# Reshaping an antibody against a PepSY-like protein

The target was a putative beta-lactamase-inhibitor-like, PepSY-like domain-containing protein from Cytophagales, possibly just one domain of it: MKRNTASLTTLAIALSTVVFAQRLAADKVPAAIKQAFAKAYPTAKAVKWDKEGKDYEASFEQGEDELSVVFDEKGQVLETEKEIKFSELPAAVQQALKGKKVKEAAIIMKGGKTMYEAEVGGKDLMFDSEGKPIK

The starting binder was an antibody Fv: VH: EVQLQQSGPELVKPGASVKMSCKASGYTFTDYYIHWVKQKPGQGLEWIGYIYPKDGGTKYNEKFKGKATLTSDKSSSTAYMELSSLTSEDSAVYYCARFSHPVYWGQGTLVTVSA VL: DIVMTQSPATLSVTPGDRVSLSCRASQSILPFTHWYRQKSHESPRLLIKYAKTLESGIPSRFSGSGSGSDFTLSINSVEPEDVGVYYCQNGFSVLKTFGSGTKLEIK

Modelled complex:
Amino acid sequence: MKRNTASLTTLAIALSTVVFAQRLAADKVPAAIKQAFAKAYPTAKAVKWDKEGKDYEASFEQGEDELSVVFDEKGQVLETEKEIKFSELPAAVQQALKGKKVKEAAIIMKGGKTMYEAEVGGKDLMFDSEGKPIK
Amino acid sequence: EVQLQQSGPELVKPGASVKMSCKASGYTFTDYYIHWVKQKPGQGLEWIGYIYPKDGGTKYNEKFKGKATLTSDKSSSTAYMELSSLTSEDSAVYYCARFSHPVYWGQGTLVTVSA
Amino acid sequence: DIVMTQSPATLSVTPGDRVSLSCRASQSILPFTHWYRQKSHESPRLLIKYAKTLESGIPSRFSGSGSGSDFTLSINSVEPEDVGVYYCQNGFSVLKTFGSGTKLEIK
């Protein structure tokens, strides 16, 4: 489910502090952020919003893709996440996860860097493209 | 083994319609979108649209609205594309494809529109 | 809609050459770009997904990179079997648009 991936990704991003995602009704999201979202993702469906600290996260469907995007309070994109299959992970990441039961996987773009996430035993494990863990 | 098997070549007259098929095997047909792509001789790949077999939902490239109609049949695991009001500009190879992991392409259906 | 612009249109090379094929998206879509090769009379074949992840069974002489809206497919030592047309694909949006293609030839 995309809700779990988005929530776990948001929690992983806030590793230096504990941040709780709070579900928001769409009318509680600033107009500037909703406008930025609608411009970037005009075909989005099943849109759900969460507040994480000062940031706003949209979780949504776009065609057959399950995505989430995190905006700062000014409407700038901080992070983009797409749910992917295990076999879409880099070979080095798949090898690092060998023997583990992976429930969900994702590709994440944050700060100009590509990262990969795998949910194992209710925990999100993060990797770079070479399969090195990221804390 | 996943396979997308497309129907054979079509030779048709201008103004007619043609309906081609794409039979999926080796996976759960209703779990994945089927996309369609046009390629005119010696030219590039042009995305037409998709169908989601689970609910019949479609999306079209605006260029192909009114030209292409996408349908599917869950019981036979087959996606269909109908092209209407054919002209010489519709002469092409038409591919069906699954663009979700892993990616699979059909072998293509050649449509030749000739007076 | 996102336009994918490829260059060059044709690239004539000698076996063993290192080559690079360019693809530019009309907006930033990193890493959501895929690369395909199509040999004559065949369906396209996925080579690289998500800008730089090599598909299973693709030789290591192929690699991909990207920066914002600019993407590159490289072949570090071209072999005769690499002849074909290479397409980049927008994997970001619902519209799975393709670049115009780069034809790779042996001279």

We number residues sequentially along each chain. All structures and binding effects here were computed, not measured.

Let's look at the site. The target's Q62–D65 stretch met heavy-chain Y33 and H35 and the light-chain CDR-L3. Its K82, I84, S87 and E88 lay mainly against light-chain K49 and Y50, while its I107 and M109 faced CDR-L1.

## 1. Heavy-chain H35K and S100N, light-chain Y50D and F92L

Heavy-chain H35 hydrogen-bonded to target E64, and S100 grazed E64 and K85. Light-chain Y50 hydrogen-bonded to target K82 and E88 and covered I84 and I107, while F92 rested on Y41.

When these edits entered the starting design, our first running best, predicted binding was greatly weakened. No reliable pose emerged. Trading a broad ring for a carboxylate near target E88 may have hurt, but we cannot separate the edits.

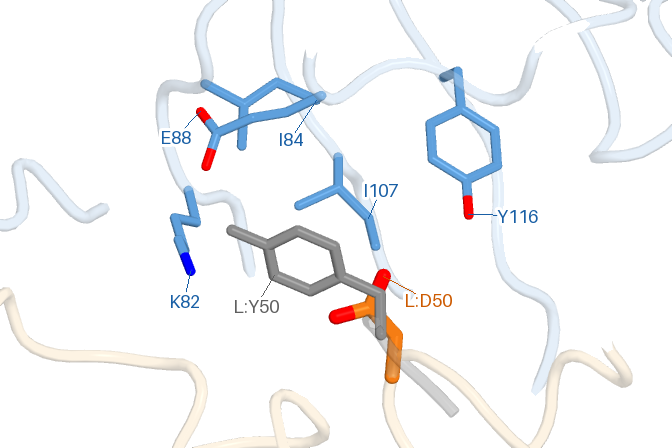
Light-chain Y50D near target K82, I84, E88 and I107, with the old side chain gray, the new one orange and target residues blue. Dashes in these pictures mark polar contacts in a single prediction; the text goes by what most predictions agree on, which may be fewer bonds.

## 2. Heavy-chain Y33F, light-chain Y50D, G91D and S93G

Heavy-chain Y33 lay against target G63 and E64, hydrogen-bonding to the G63 backbone. Light-chain Y50 bridged target K82 and E88, G91 brushed D65 and K82, and S93 skimmed Q62.

Applied to the running best, this set was predicted to strongly disfavor binding. Again the complex could not be placed reliably. The new aspartates, near target E88 and D65, may have been repelled.

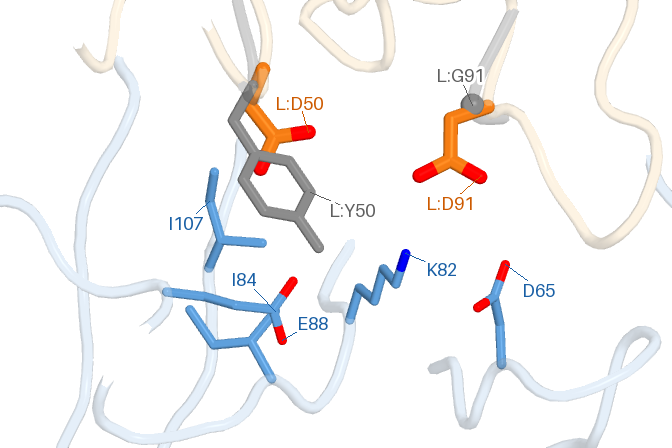
Light-chain Y50D and G91D, overlaid on the earlier pose, with target D65, K82 and E88.

## 3. Heavy-chain Y32G, Y33R and S100G, light-chain T53W

Heavy-chain Y33 sat on target G63 and E64. The others touched only lightly: heavy-chain Y32 at target K85, S100 at E64 and K85, and light-chain T53 around E88–P90 and Y116.

The predicted interface was far worse than that of the running best, with no dependable pose. Removing two rings and adding two glycines might have loosened the heavy-chain loops.

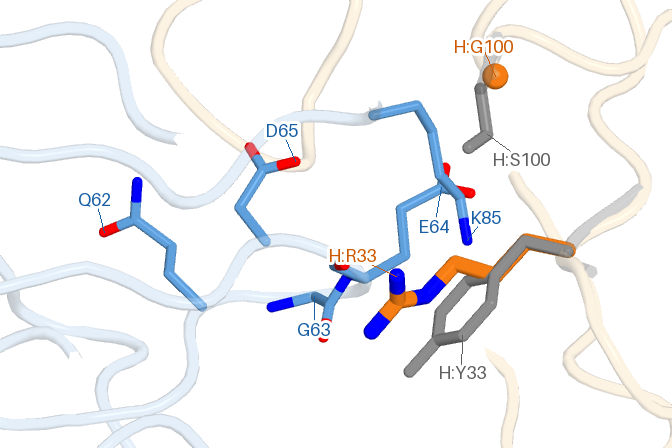
Heavy-chain Y33R and S100G, overlaid on the earlier pose, with target G63, E64 and K85.

## 4. Heavy-chain Y50V

Now take the heavy-chain Y50, in CDR-H2, which only grazed target G63.

Computed against the running best, the edit was strongly negative for binding and left the pose uncertain. So faint a contact doesn't explain that; perhaps the ring supported neighboring loops.

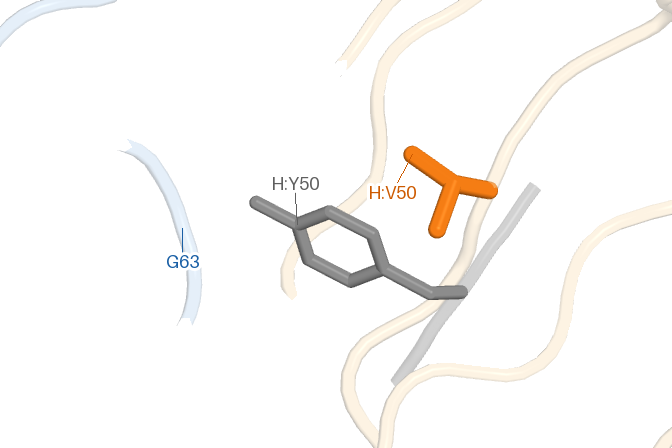
Heavy-chain Y50V beside target G63.

## 5. Light-chain K49H

This framework lysine hydrogen-bonded to the backbone of target S87 and lay along E88.

When K49H was modeled, the complex was greatly destabilized. The antibody adopted a different pose, with the histidine against target P90. Lysine's reach and positive charge probably suited the S87–E88 edge better.

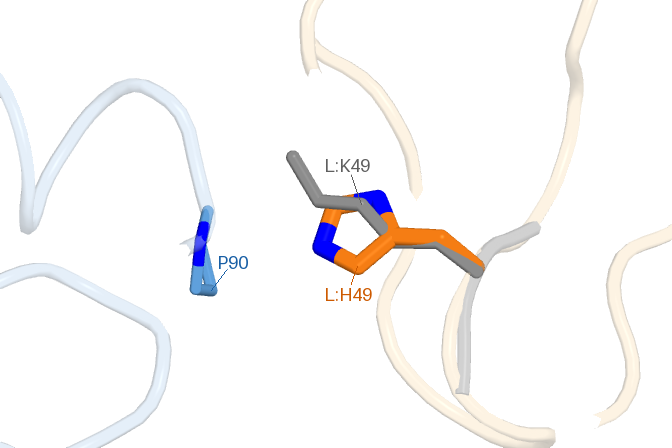
Light-chain K49H near target P90, with the old binder overlaid on the new pose.

## 6. Light-chain K52S and F92I

Light-chain K52 had no lasting target contact. F92 leaned on target Y41 and bonded through its backbone to Q62.

When the pair was introduced into the running best, predicted binding fell sharply. I92 kept both contacts and added target L67, while S52 brushed T114 and Y116. But the pose shifted. Heavy-chain S100 gained a hydrogen bond to target E64, whereas heavy-chain Y33 and H35 and light-chain K49 lost theirs. Those distant losses plausibly outweighed the gains.

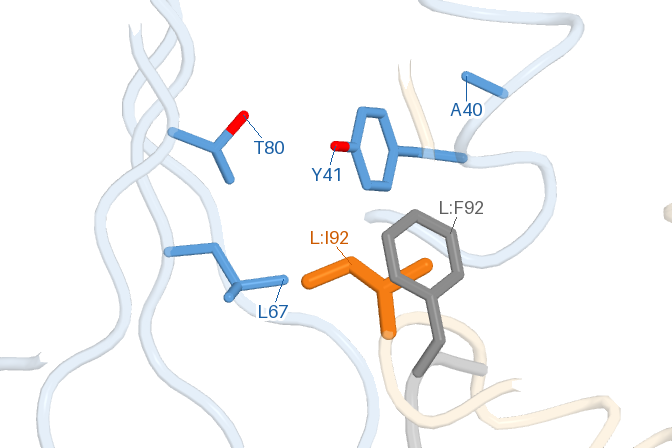
Light-chain F92I among target A40, Y41, L67 and T80.

## 7. Heavy-chain Y32Q, light-chain K49T

Heavy-chain Y32 skimmed target K85, and light-chain K49 held S87 and E88.

Applied to the running best, these edits disfavored binding in the prediction. Light-chain T49 lost steady contact. The pose shifted so that heavy-chain Q32 and H101 hydrogen-bonded to target S87, while Y33 and H35 lost their bonds to G63 and E64. Both replacements of K49 thus came with a moved antibody, suggesting that the lysine helped position it.

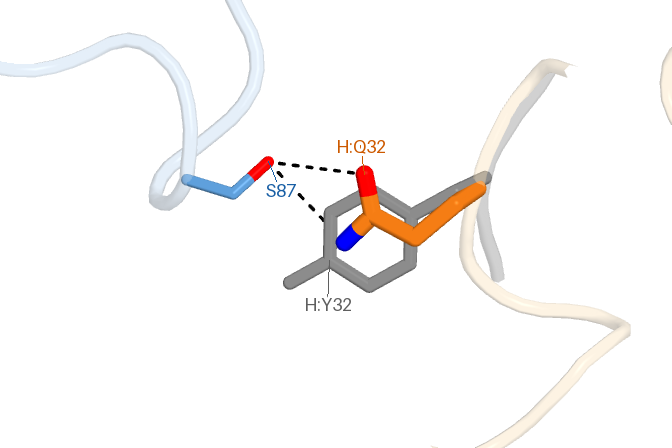
Heavy-chain Y32Q beside target S87, with the old binder overlaid on the new pose.

## 8. Heavy-chain Y33R and H101T

Heavy-chain Y33 covered target G63 and E64, and H101, in CDR-H3, rested on E88.

The modeled interface was much worse than the running best's, and no pose was convincing. Arginine might seem a natural partner for E64, but a flat ring may fit this loop better. Y33R was never tested alone, so that remains an inference.

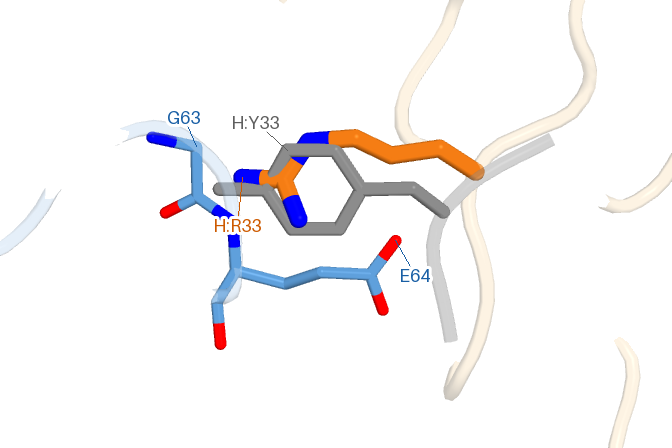
Heavy-chain Y33R beside target G63 and E64.

## 9. Heavy-chain S100D

This CDR-H3 serine lightly touched target E64 and K85, one acidic and one basic.

Against the running best, the computed outcome was heavily negative for binding, with no trustworthy pose. Repulsion from E64, or the cost of burying a charge, may have outweighed any attraction to K85.

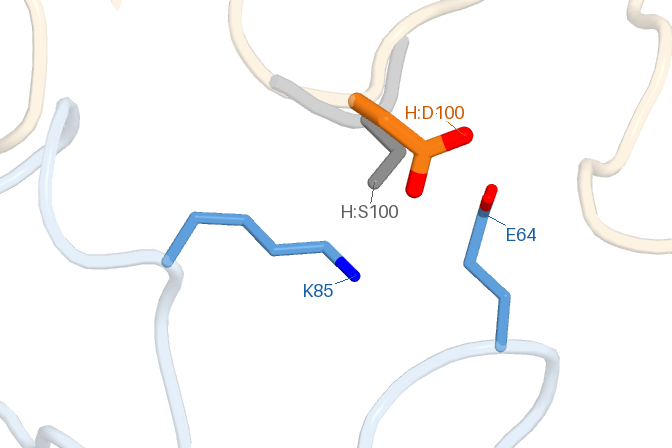
Heavy-chain S100D, overlaid on the earlier pose, with target E64 and K85.

## 10. Light-chain V94D and K96R

In CDR-L3, V94 sat against target T43 and Q62, and K96 formed a salt bridge with D65.

When both edits were modeled, the complex was stabilized, and this design became the running best. D94 hydrogen-bonded to target T43 and nestled against Q62 and G63. R96 kept the salt bridge, although it lay near the like-charged target K82. A better polar fit seems likely, but either edit could have supplied it.

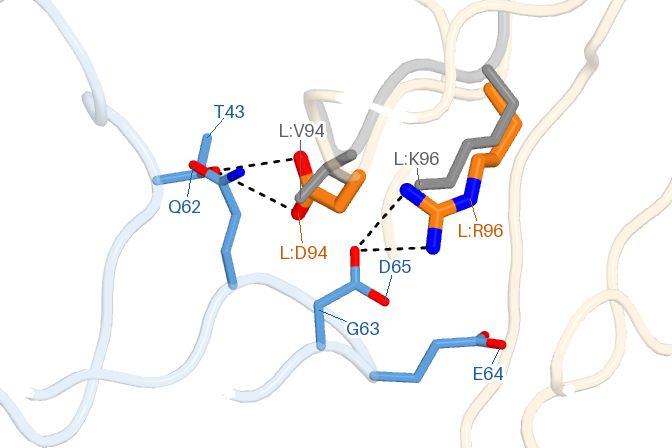
Light-chain V94D and K96R with target T43, Q62, G63, E64 and D65.

## 11. Heavy-chain F99Y

Heavy-chain F99, in CDR-H3, made only glancing contact with target E64.

When F99Y was introduced, predicted binding was essentially unchanged, and the running best stayed. The tyrosine also just brushed E64, its hydroxyl apparently finding no target partner. Added packing by heavy-chain Y50 on target G63 and H101 on S87 brought no clear benefit.

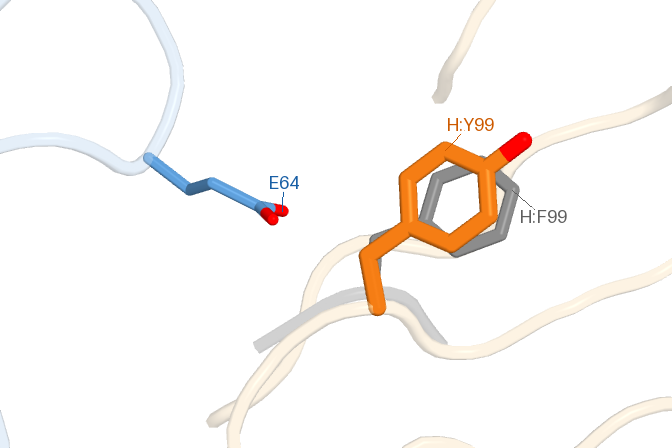
Heavy-chain F99Y beside target E64.

## 12. Light-chain D94L

The light-chain aspartate hydrogen-bonded to target T43 and touched Q62 and G63.

Applied to the running best, D94L was predicted to disfavor binding severely, and the pose became unreliable. Since valine had been accommodated here, leucine's extra bulk is a likelier cause than hydrophobicity alone.

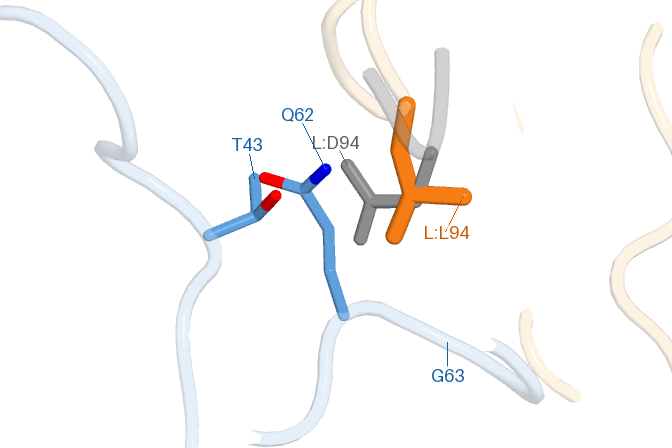
Light-chain D94L with target T43, Q62 and G63.

## 13. Light-chain P31V

This CDR-L1 proline rested on target M109.

The predicted interface was better than that of the running best, so P31V was carried forward. Valine rested on the same methionine, and the contacts alone don't explain the gain. It may have fitted this hydrophobic patch more snugly, or let the loop relax.

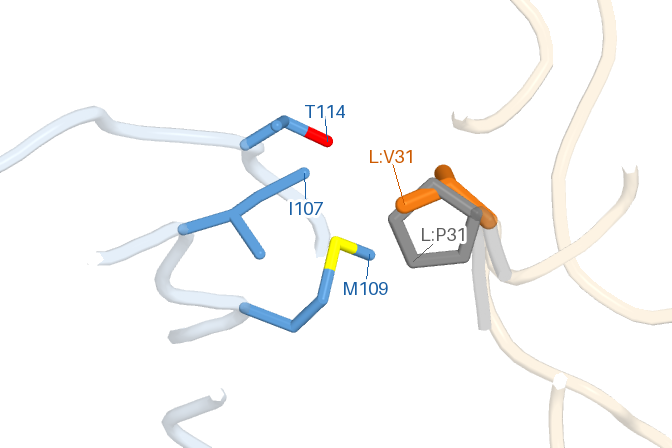
Light-chain P31V near target I107, M109 and T114.

## 14. Heavy-chain Y33F

Heavy-chain Y33 still lay on target G63 and E64, hydrogen-bonding to the G63 backbone.

Computed against the running best, the edit was flat for binding and was not kept. Phenylalanine preserved the packing without the hydrogen bond, and heavy-chain S100 lost a backbone bond to target E64. The ring apparently mattered more than its hydroxyl.

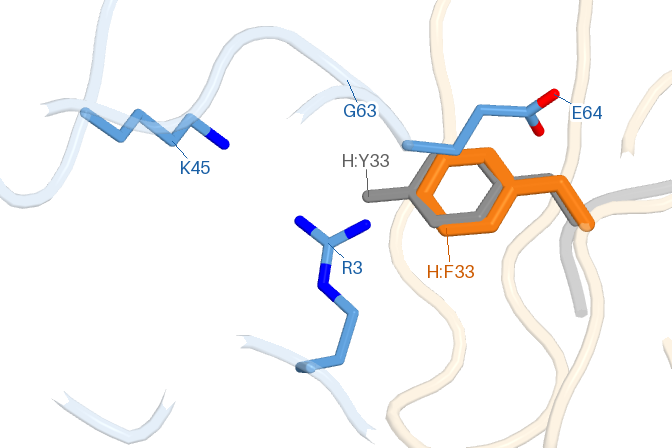
Heavy-chain Y33F near target K45, G63 and E64.

## 15. Heavy-chain Y33F and H101G

Here the same tyrosine edit accompanied one at heavy-chain H101, which by now hydrogen-bonded to target S87 as well as touching E88.

When the pair was modeled, the complex was about as stable as before, so the running best stood. F33 kept its packing, S100 again lost its backbone bond, and G101 made only faint contacts. Perhaps neighbors compensated: heavy-chain P102 settled on target S87, and light-chain K49 formed a salt bridge with E88.

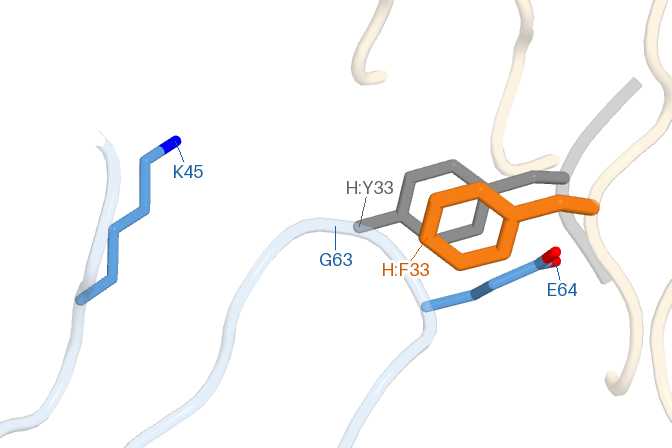
Heavy-chain Y33F with target K45, G63 and E64.

## 16. Heavy-chain Y33F and G57D, light-chain G91K and L95A

Heavy-chain Y33 covered target G63 and E64, and light-chain G91 grazed D65 and K82. Neither heavy-chain G57 nor light-chain L95 touched the target consistently.

When these edits were introduced, predicted binding improved, and all were carried into the new running best. Heavy-chain D57 formed a salt bridge with target K45, and light-chain K91 made a backbone hydrogen bond to K82. F33 kept its packing, and A95 stayed out of contact. Heavy-chain S100 and light-chain Y50 lost hydrogen bonds to target E64 and E88, respectively. Since Y33F alone was neutral, the new polar contacts plausibly helped, though neither was isolated.

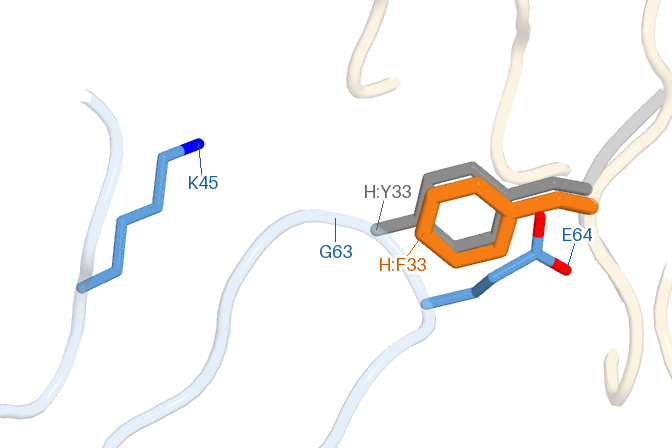
Heavy-chain Y33F alongside target K45, G63 and E64.

## 17. Light-chain D94T

Light-chain D94 still hydrogen-bonded to target T43 and lay against Q62 and G63.

Applied to the running best, D94T was predicted to be binding-neutral and was not adopted. Threonine kept only the Q62 contact, while light-chain Y50 regained its bond to target E88. Compactness seemed to matter more here than charge.

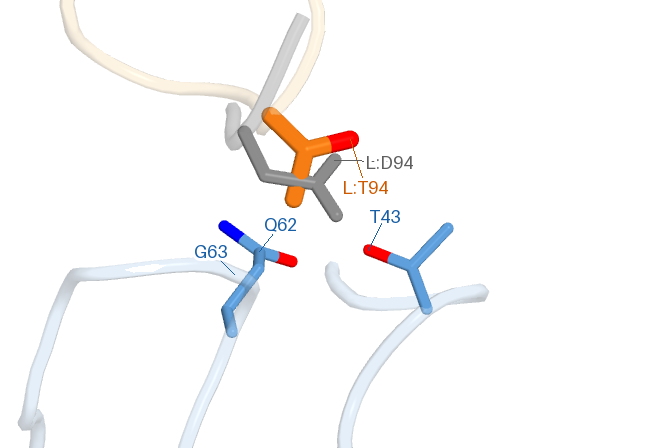
Light-chain D94T with target T43, Q62 and G63.

## What this target wants

Design 16 was the overall best, with a confidently modeled interface and far better predicted binding than the start. It carried heavy-chain Y33F and G57D, and light-chain P31V, G91K, V94D, L95A and K96R.

Its sequence was: VH: EVQLQQSGPELVKPGASVKMSCKASGYTFTDYFIHWVKQKPGQGLEWIGYIYPKDGDTKYNEKFKGKATLTSDKSSSTAYMELSSLTSEDSAVYYCARFSHPVYWGQGTLVTVSA VL: DIVMTQSPATLSVTPGDRVSLSCRASQSILVFTHWYRQKSHESPRLLIKYAKTLESGIPSRFSGSGSGSDFTLSINSVEPEDVGVYYCQNKFSDARTFGSGTKLEIK

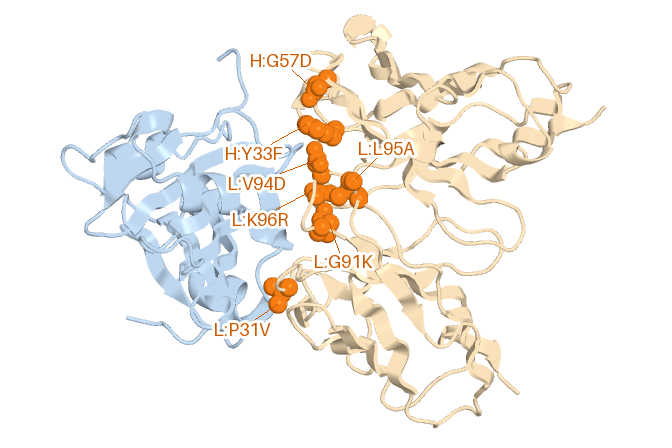
The whole final complex, with the target pale blue, the binder pale orange and side chains that differ from the start as orange spheres.

So what did the predictions favor? Around target Q62–D65, they favored an aromatic ring at heavy-chain 33, the hydrogen-bonding heavy-chain H35, a compact aspartate or threonine at light-chain 94, and a positive charge at light-chain 96. Heavy-chain D57, facing target K45, and light-chain K91 belonged to the best combination, without individual proof.

Across the rest of the site, the favored design kept light-chain K49 at target S87 and E88, Y50 over K82, I84 and I107, and F92 on Y41. It preferred valine to proline at light-chain 31, against target M109. Heavy-chain 99 and 101 looked more forgiving.

The predictions argued against heavy-chain Y50V and S100D, and light-chain K49H and D94L. Heavy-chain Y33R and light-chain Y50D also looked risky, though they appeared only in combinations.